# Designing an antibody Fv against SdhE

The target is the FAD assembly factor SdhE from Dyella solisilvae, possibly a single domain of it.

Target sequence: MEVLRTRLRALFKGVDSGDAQAIEERRTPVLQEILLWEFGDDFRQDAQFAPMVDALDKMLDANEGFREHFSLLVRKLTQK

Starting Fv, with VH and VL each numbered sequentially: VH: QVKLQQSGAEFVKAGASVKLSCKTSGYDIEFFTMHWVKQSPGQGLEWIGEINNVKDTINYNQKFKGKATLTVDKSSSTAYMHLNSLTSEDSAVYYCTSQSLVGVSWGQGTTVTVSS VL: DIELTQSPLSLPVSLGDQASISCTSSQSLLDKKKVSFRHWYLQKPGQSPKLLIYTDSNRASGVPDRFSGSGSGTDFTLKISRVEAADLGIYFCSQYSEGSLTFGGGTKLEIK

All structures and binding outcomes described here are predicted by computation, and none has been measured in the laboratory.

## 1. Mutations in CDR-H1, CDR-L2 and CDR-L3

VH E30→P / VL N58→I / VL E98→Y underperforms the starting design in silico by a wide margin. Both VL mutations add contact: I58 keeps target M52 and reaches A55, while Y98 rests on target H69, where the glutamate only grazed G65 and F66.

The losses fall on VH. P30 gives up a faint contact with target K76, neighbouring VH F31 leaves target M1 and L73, and VH N52 loses its hydrogen bond to target H69. Proline may distort CDR-H1, although its effect cannot be separated from the others.

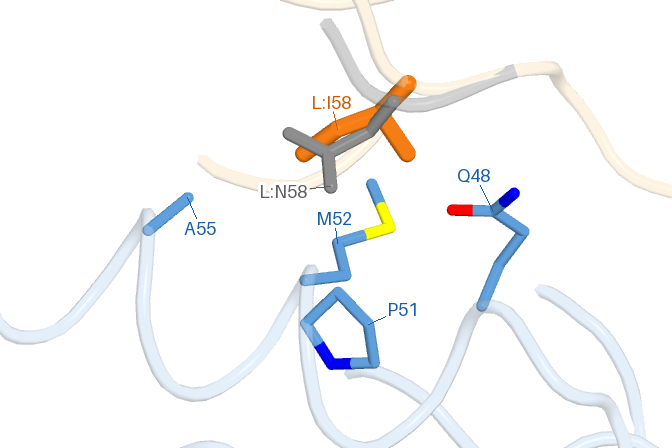
VL N58→I beside target Q48, P51, M52 and A55, with the old side chain gray, the new one orange and target residues blue, as in all close-ups. Each close-up shows one of several predicted models, with close polar atoms joined by dashes; the description keeps to bonds found in a majority of the models.

## 2. Mutations in CDR-H1, CDR-H2 and CDR-L1

With VH E30→V / VH N52→F / VL F37→L, the design underperforms severely in silico, and no reliable binding pose emerges. Phenylalanine cannot supply the hydrogen bond from VH N52 to target H69, and leucine offers less surface than the VL F37 ring that lay against target M59 and F66. Either change could matter more than losing VH E30, which hardly reaches target K76.

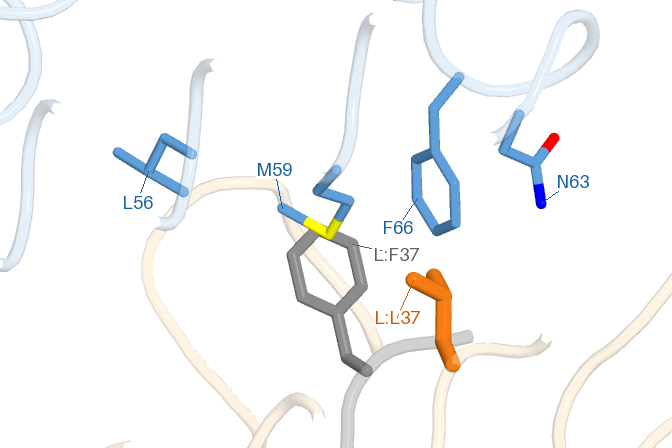
VL F37→L with target L56, M59, N63 and F66.

## 3. A mutation in CDR-H1

VH F32→G alone greatly underperforms the starting design in silico, leaving the placement of the Fv uncertain. The phenylalanine packed against target M1 and W37. Glycine removes the whole side chain and makes the backbone more flexible, so the result probably reflects lost hydrophobic packing, a looser loop, or both.

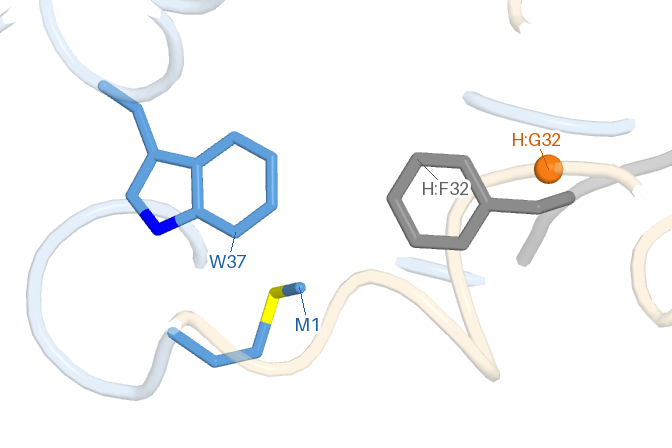
VH F32→G with target M1 and W37.

## 4. Mutations in CDR-L1

VL K32→I / VL V35→A outperforms the starting design in silico and becomes the best design so far. Position 32 has no stable contact with the target as either residue. At position 35, alanine preserves the packing on target M59 and A62 and the backbone hydrogen bond to N63.

A methyl group therefore appears sufficient here. The unchanged contacts do not explain the gain or show which mutation produces it, and both are carried forward.

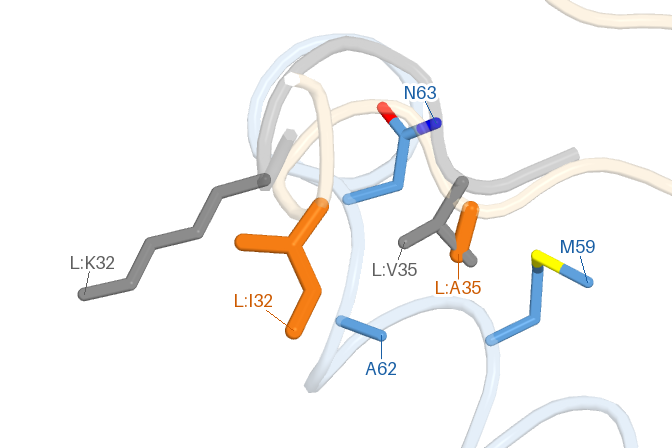
VL K32→I / VL V35→A with target M59, A62 and N63.

## 5. Mutations in CDR-H1, CDR-L1 and the VL framework

The design carrying VH F32→P / VL A35→S / VL Y54→F substantially underperforms the best design so far in silico. VH P32 no longer holds target M1 or W37. VL S35 keeps the backbone hydrogen bond to target N63 but loses M59 and A62, perhaps because a hydroxyl suits that nonpolar surface poorly. VL F54 retains target M52 and lets go of L56.

Elsewhere, VH F31 and V54 lose target L77 and L73, respectively, and VH K55 loses its hydrogen bond to the backbone of target G65. Each mutated site sheds packing, so no single cause stands out.

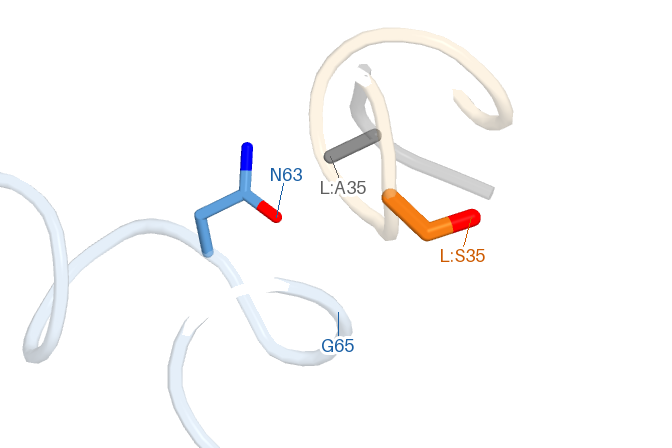
VL A35→S near target N63 and G65, with the old binder superimposed on the new pose.

## 6. Mutations across the VL loops

In silico, VL S36→I / VL S61→G / VL Y96→W underperforms the best design so far by a large amount. I36 merely trades a glancing contact with target M59 for one with N63, and G61 loses most of the serine's contact with target F39. Tyrosine 96 packed on target F66, but the larger tryptophan finds no stable partner.

The VH contacts also rearrange. New ones form with target R5, L72 and K76, while VH N52 and K55 lose their hydrogen bonds to target H69 and G65. Added hydrophobic bulk seems of little use when it does not meet the target.

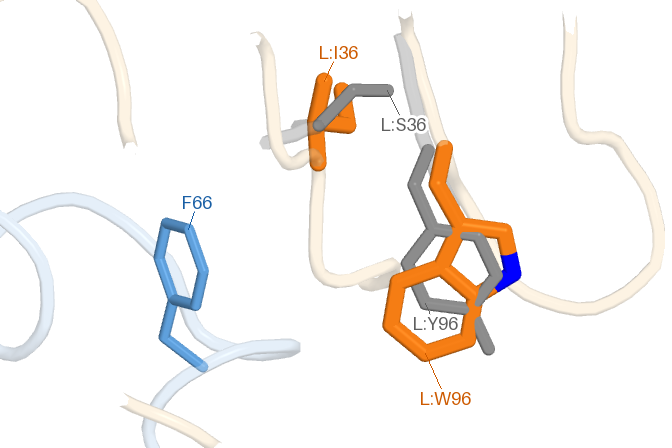
VL S36→I / VL Y96→W and target F66, with the old binder superimposed on the new pose.

## 7. Mutations in CDR-H1, CDR-L1 and CDR-L3

VH Y27→R / VL F37→S / VL E98→A heavily underperforms in silico and yields no dependable pose. In the best design so far, VH Y27 lies against target M1 and W37, VL F37 covers target L56, M59 and F66, and VL E98 is marginal to the interface. A small, polar serine would leave the hydrophobic patch under F37 uncovered. That is a plausible cause, though the new positive charge at VH 27 may contribute.

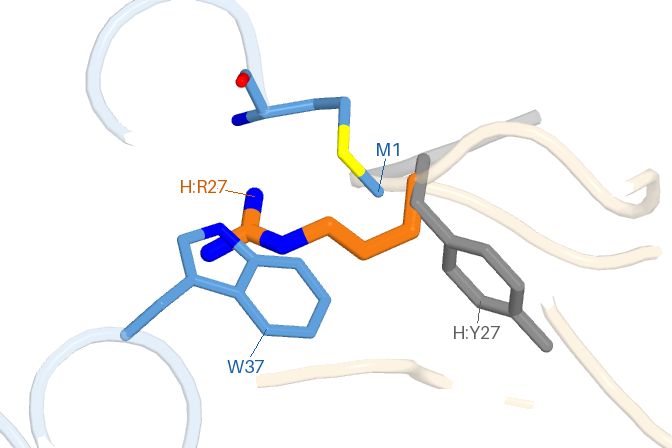
VH Y27→R with target M1 and W37, the variant overlaid on the earlier design's pose.

## 8. Mutations in CDR-H3 and CDR-L2

The pair VH L101→R / VL S61→K also underperforms sharply in silico, with no well-defined complex. VH L101 packed on target F70, and VL S61 on target F39. Both mutations bring long, positively charged side chains to aromatic surfaces. Such groups can interact favorably with a ring, but here the cost of fitting them in and stripping away their water may dominate.

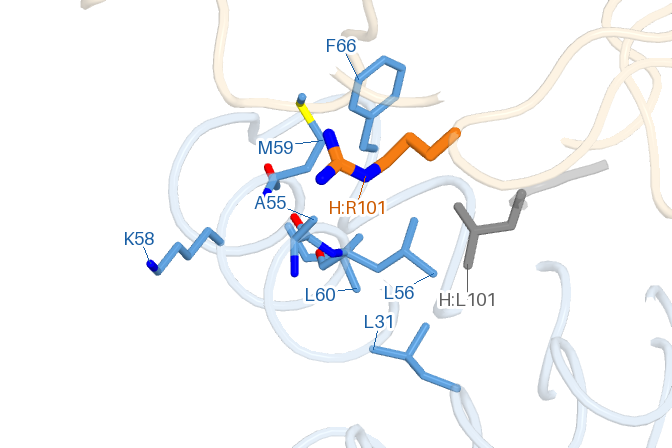
VH L101→R among target L31, L56, M59 and F66, the variant overlaid on the earlier design's pose.

## 9. Mutations in CDR-H1 and CDR-L1

Combining VH F32→G / VL F37→Y gives a design that markedly underperforms in silico and cannot be placed reliably on the target. The glycine again removes the ring that met target M1 and W37, a change that was enough to unsettle design 3. Tyrosine adds a hydroxyl to the VL ring facing target L56, M59 and F66, but this design cannot reveal whether that is tolerated.

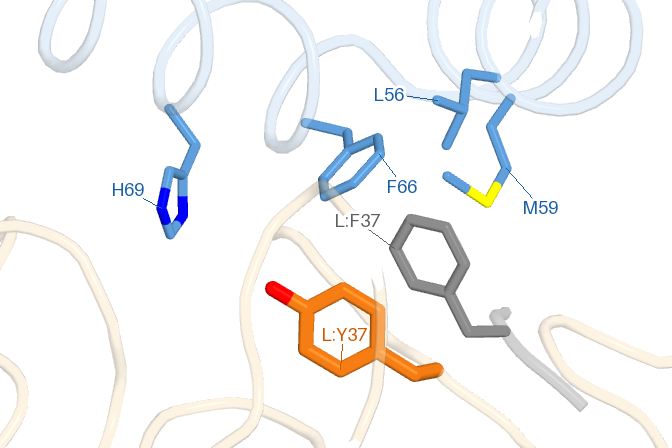
VL F37→Y with target L56, M59, F66 and H69.

## 10. A mutation in CDR-H1

On its own, VH F31→I strongly underperforms the best design so far in silico. The phenylalanine spanned target M1, L73, K76 and L77. Isoleucine keeps M1, L73 and L77, but loses K76 and touches W37 instead.

VH D28 gains contact with target M1 and a salt bridge to R5, while VH N52 loses its hydrogen bond to target H69 and VL A35 leaves target A62. These distant changes suggest that the shorter, branched side chain shifts how the Fv sits. Hydrophobicity alone appears insufficient at this position.

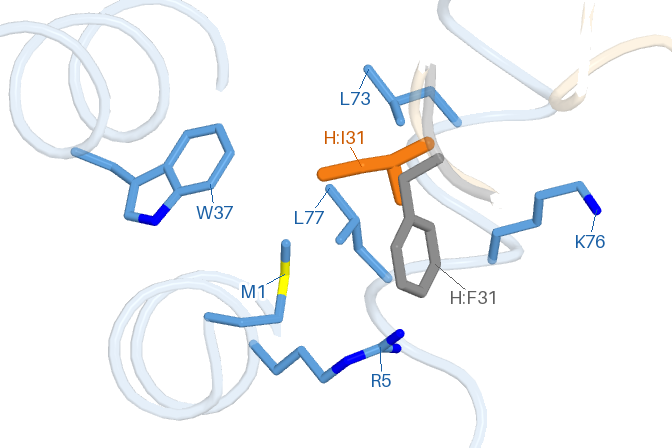
VH F31→I with target M1, R5, W37, L73, K76 and L77.

## 11. Mutations in CDR-H1 and CDR-H2

VH F31→L / VH V54→F underperforms in silico by a wide margin, and its pose is unresolved. The original residues share target L73, with F31 also covering M1, K76 and L77, and V54 covering H69 and L72. Leucine, like isoleucine, lacks the flat ring at position 31, while phenylalanine may crowd the target helix at position 54. The design does not distinguish these effects.

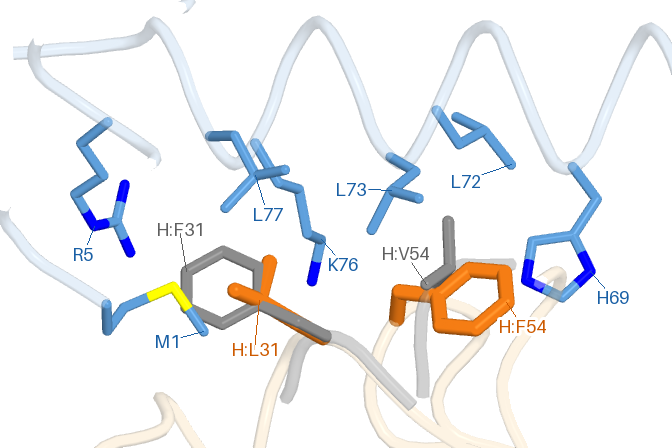
VH F31→L / VH V54→F with target M1, H69, L72, L73, K76 and L77.

## 12. Mutations in CDR-H1 and CDR-H2

For VH F32→S / VH N53→H, the outcome is severe underperformance in silico, without a trustworthy pose. N53 only brushed target K76, whereas F32 packed on target M1 and W37. Serine, like glycine and proline, cannot replace an aromatic face, which makes position 32 the likelier source of the loss.

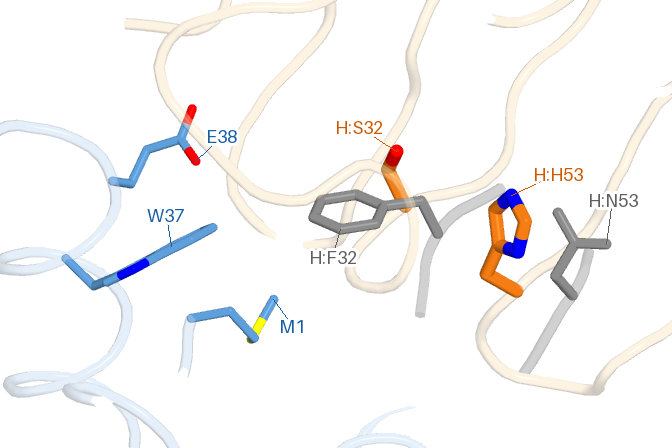
VH F32→S / VH N53→H with target M1, W37 and E38.

## 13. Mutations in CDR-H1 and CDR-L1

The design with VH F31→Y / VL K34→W greatly underperforms in silico and settles on no credible pose. Tyrosine keeps the ring at VH 31 but adds a hydroxyl to a largely nonpolar site formed by target M1, L73, K76 and L77. Tryptophan adds bulk where VL K34 only skimmed target A62 and N63. A close fit for phenylalanine would explain all the results at VH 31, although the tryptophan could be responsible here.

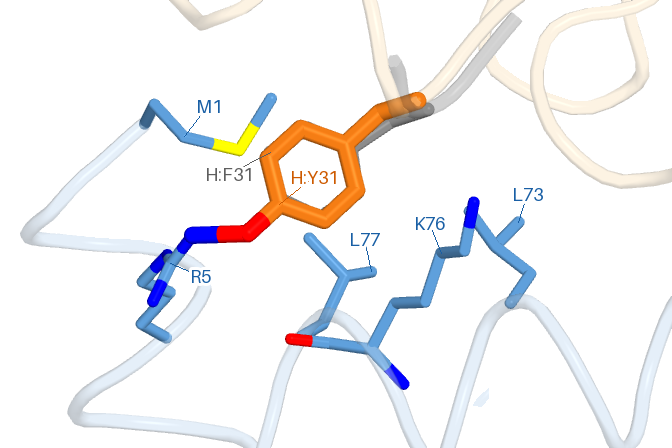
VH F31→Y with target M1, R5, L73, K76 and L77.

## 14. A mutation in CDR-L2

VL N58→F outperforms the best design so far in silico and replaces it. Asparagine touched only target M52, whereas phenylalanine spreads over Q48, P51, M52 and A55. This mostly nonpolar helical surface appears to reward a broad ring. Isoleucine reached only M52 and A55 in design 1, where other mutations obscured its value.

Elsewhere, VH E30 and N53 gain backbone hydrogen bonds with target K76, and VL S97 gains a hydrogen bond to target N63, while VH V102 loses target L56. Because the mutation is made alone, the predicted gain can be assigned to it.

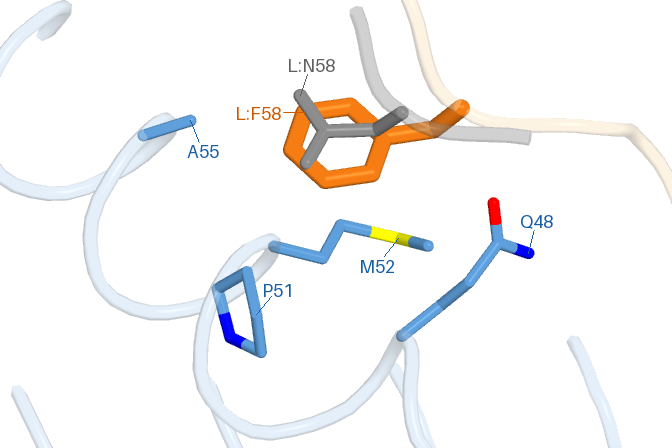
VL N58→F with target Q48, P51, M52 and A55.

## 15. Mutations in CDR-H1, CDR-H3 and CDR-L3

Adding VH Y27→E / VH G103→I / VL E98→Y gives a design that outperforms the best design so far in silico, and all three mutations are carried forward. VH E27 contacts target M1 and W37, where the tyrosine had retained only M1. VH G103 scarcely reached target E38, but isoleucine packs on E38 and F39 and forms a backbone hydrogen bond with E38. VL Y98 covers target G65, F66 and H69, a surface the glutamate barely used.

CDR-H3 engages further: VH S100 and the backbone of L101 hydrogen-bond to target E38, and L101 gains target I34. In exchange, VH F32 loses target M1, VH V102 loses target I34, and VL Y96 loses target F66. The network around E38 is a plausible source of the gain, but no mutation is isolated. VL E98→Y also appeared in design 1, so it does not ensure a gain.

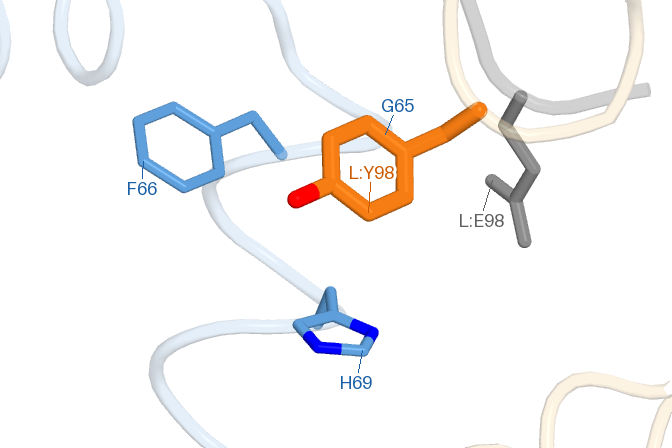
VL E98→Y with target G65, F66 and H69.

## 16. Mutations in CDR-H3, CDR-L1 and CDR-L3

VH L101→N / VL F37→I / VL Y98→R drastically underperforms the best design so far in silico, and no convincing pose remains. All three original residues meet target F66. VH L101 also packs on target I34, F70 and L73, VL F37 on target L56 and M59, and VL Y98 on target G65 and H69. A polar amide, a smaller branched side chain and a positive charge probably break up this shared hydrophobic cluster.

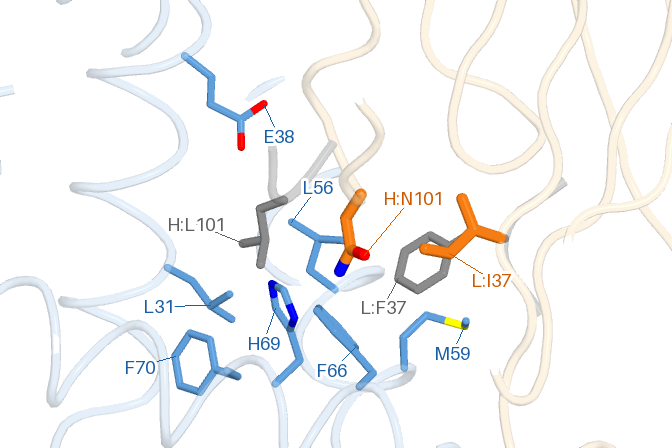
VH L101→N / VL F37→I with target L31, E38, L56, M59, F66, H69 and F70, the variant overlaid on the earlier design's pose.

## 17. A mutation in CDR-H1

VH E27→L underperforms the best design so far in silico, though less severely than the other rejected designs. Leucine touches target M1 and W37 just as glutamate did, but VH F32 loses its packing on W37. Leucine may disturb that neighbouring contact, or a charged group may better suit this site beside the target's N-terminus. The contacts do not settle which, and E27 is retained.

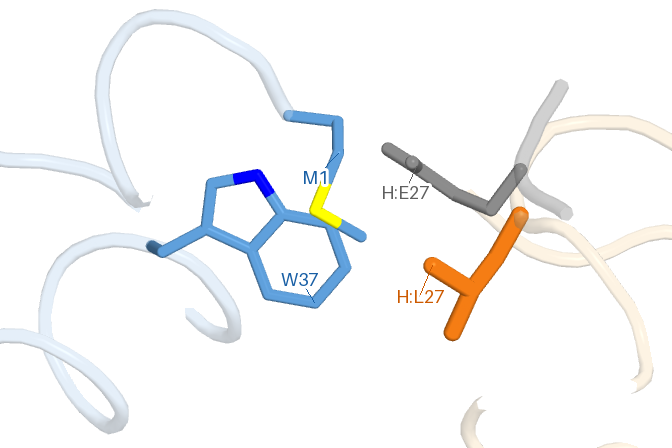
VH E27→L with target M1 and W37.

## What the predictions favor on SdhE

Design 15 is the best overall. It far outperforms the starting design in silico and has a confidently predicted interface. It carries VH Y27→E / VH G103→I / VL K32→I / VL V35→A / VL N58→F / VL E98→Y.

Final Fv: VH: QVKLQQSGAEFVKAGASVKLSCKTSGEDIEFFTMHWVKQSPGQGLEWIGEINNVKDTINYNQKFKGKATLTVDKSSSTAYMHLNSLTSEDSAVYYCTSQSLVIVSWGQGTTVTVSS VL: DIELTQSPLSLPVSLGDQASISCTSSQSLLDIKKASFRHWYLQKPGQSPKLLIYTDSFRASGVPDRFSGSGSGTDFTLKISRVEAADLGIYFCSQYSYGSLTFGGGTKLEIK

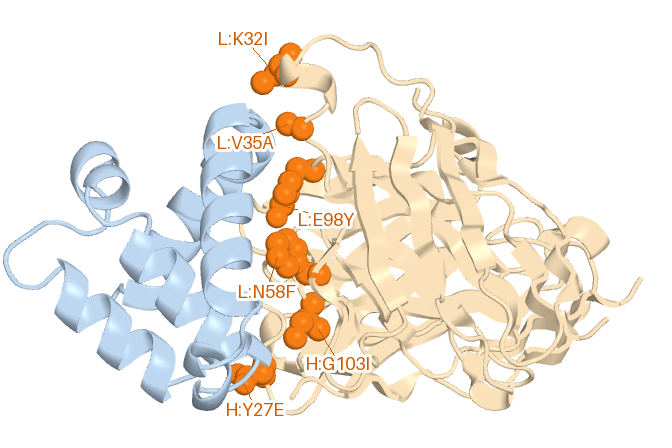
The final complex, with the target pale blue, the Fv pale orange and side chains that differ from the start shown as orange spheres.

The predictions favor nonpolar side chains shaped to the target's helices. The clearest evidence comes from single mutations: phenylalanine is preferred at VH 31 against target M1, L73, K76 and L77, at VH 32 against target W37, and at VL 58 against target Q48, P51, M52 and A55. Combined mutations also support leucine at VH 101 and aromatic rings at VL 37 and 98 around target F66, isoleucine at VH 103 against target E38 and F39, and compact residues at VL 35 and VH 54.

The favored polar contacts include the CDR-H3 hydrogen bonds to target E38, VH N52 to target H69, the VH K55 salt bridge to target E68, and VL A35 and S97 to target N63. At VH 27, glutamate is preferred to leucine.

The predictions disfavor replacing the VH 31 and 32 rings, shrinking VL F37, and putting polar or charged groups at VH 101, although the last two changes were only tried alongside others. Extra hydrophobic surface appears to help where it meets the target and leaves neighbouring contacts largely intact.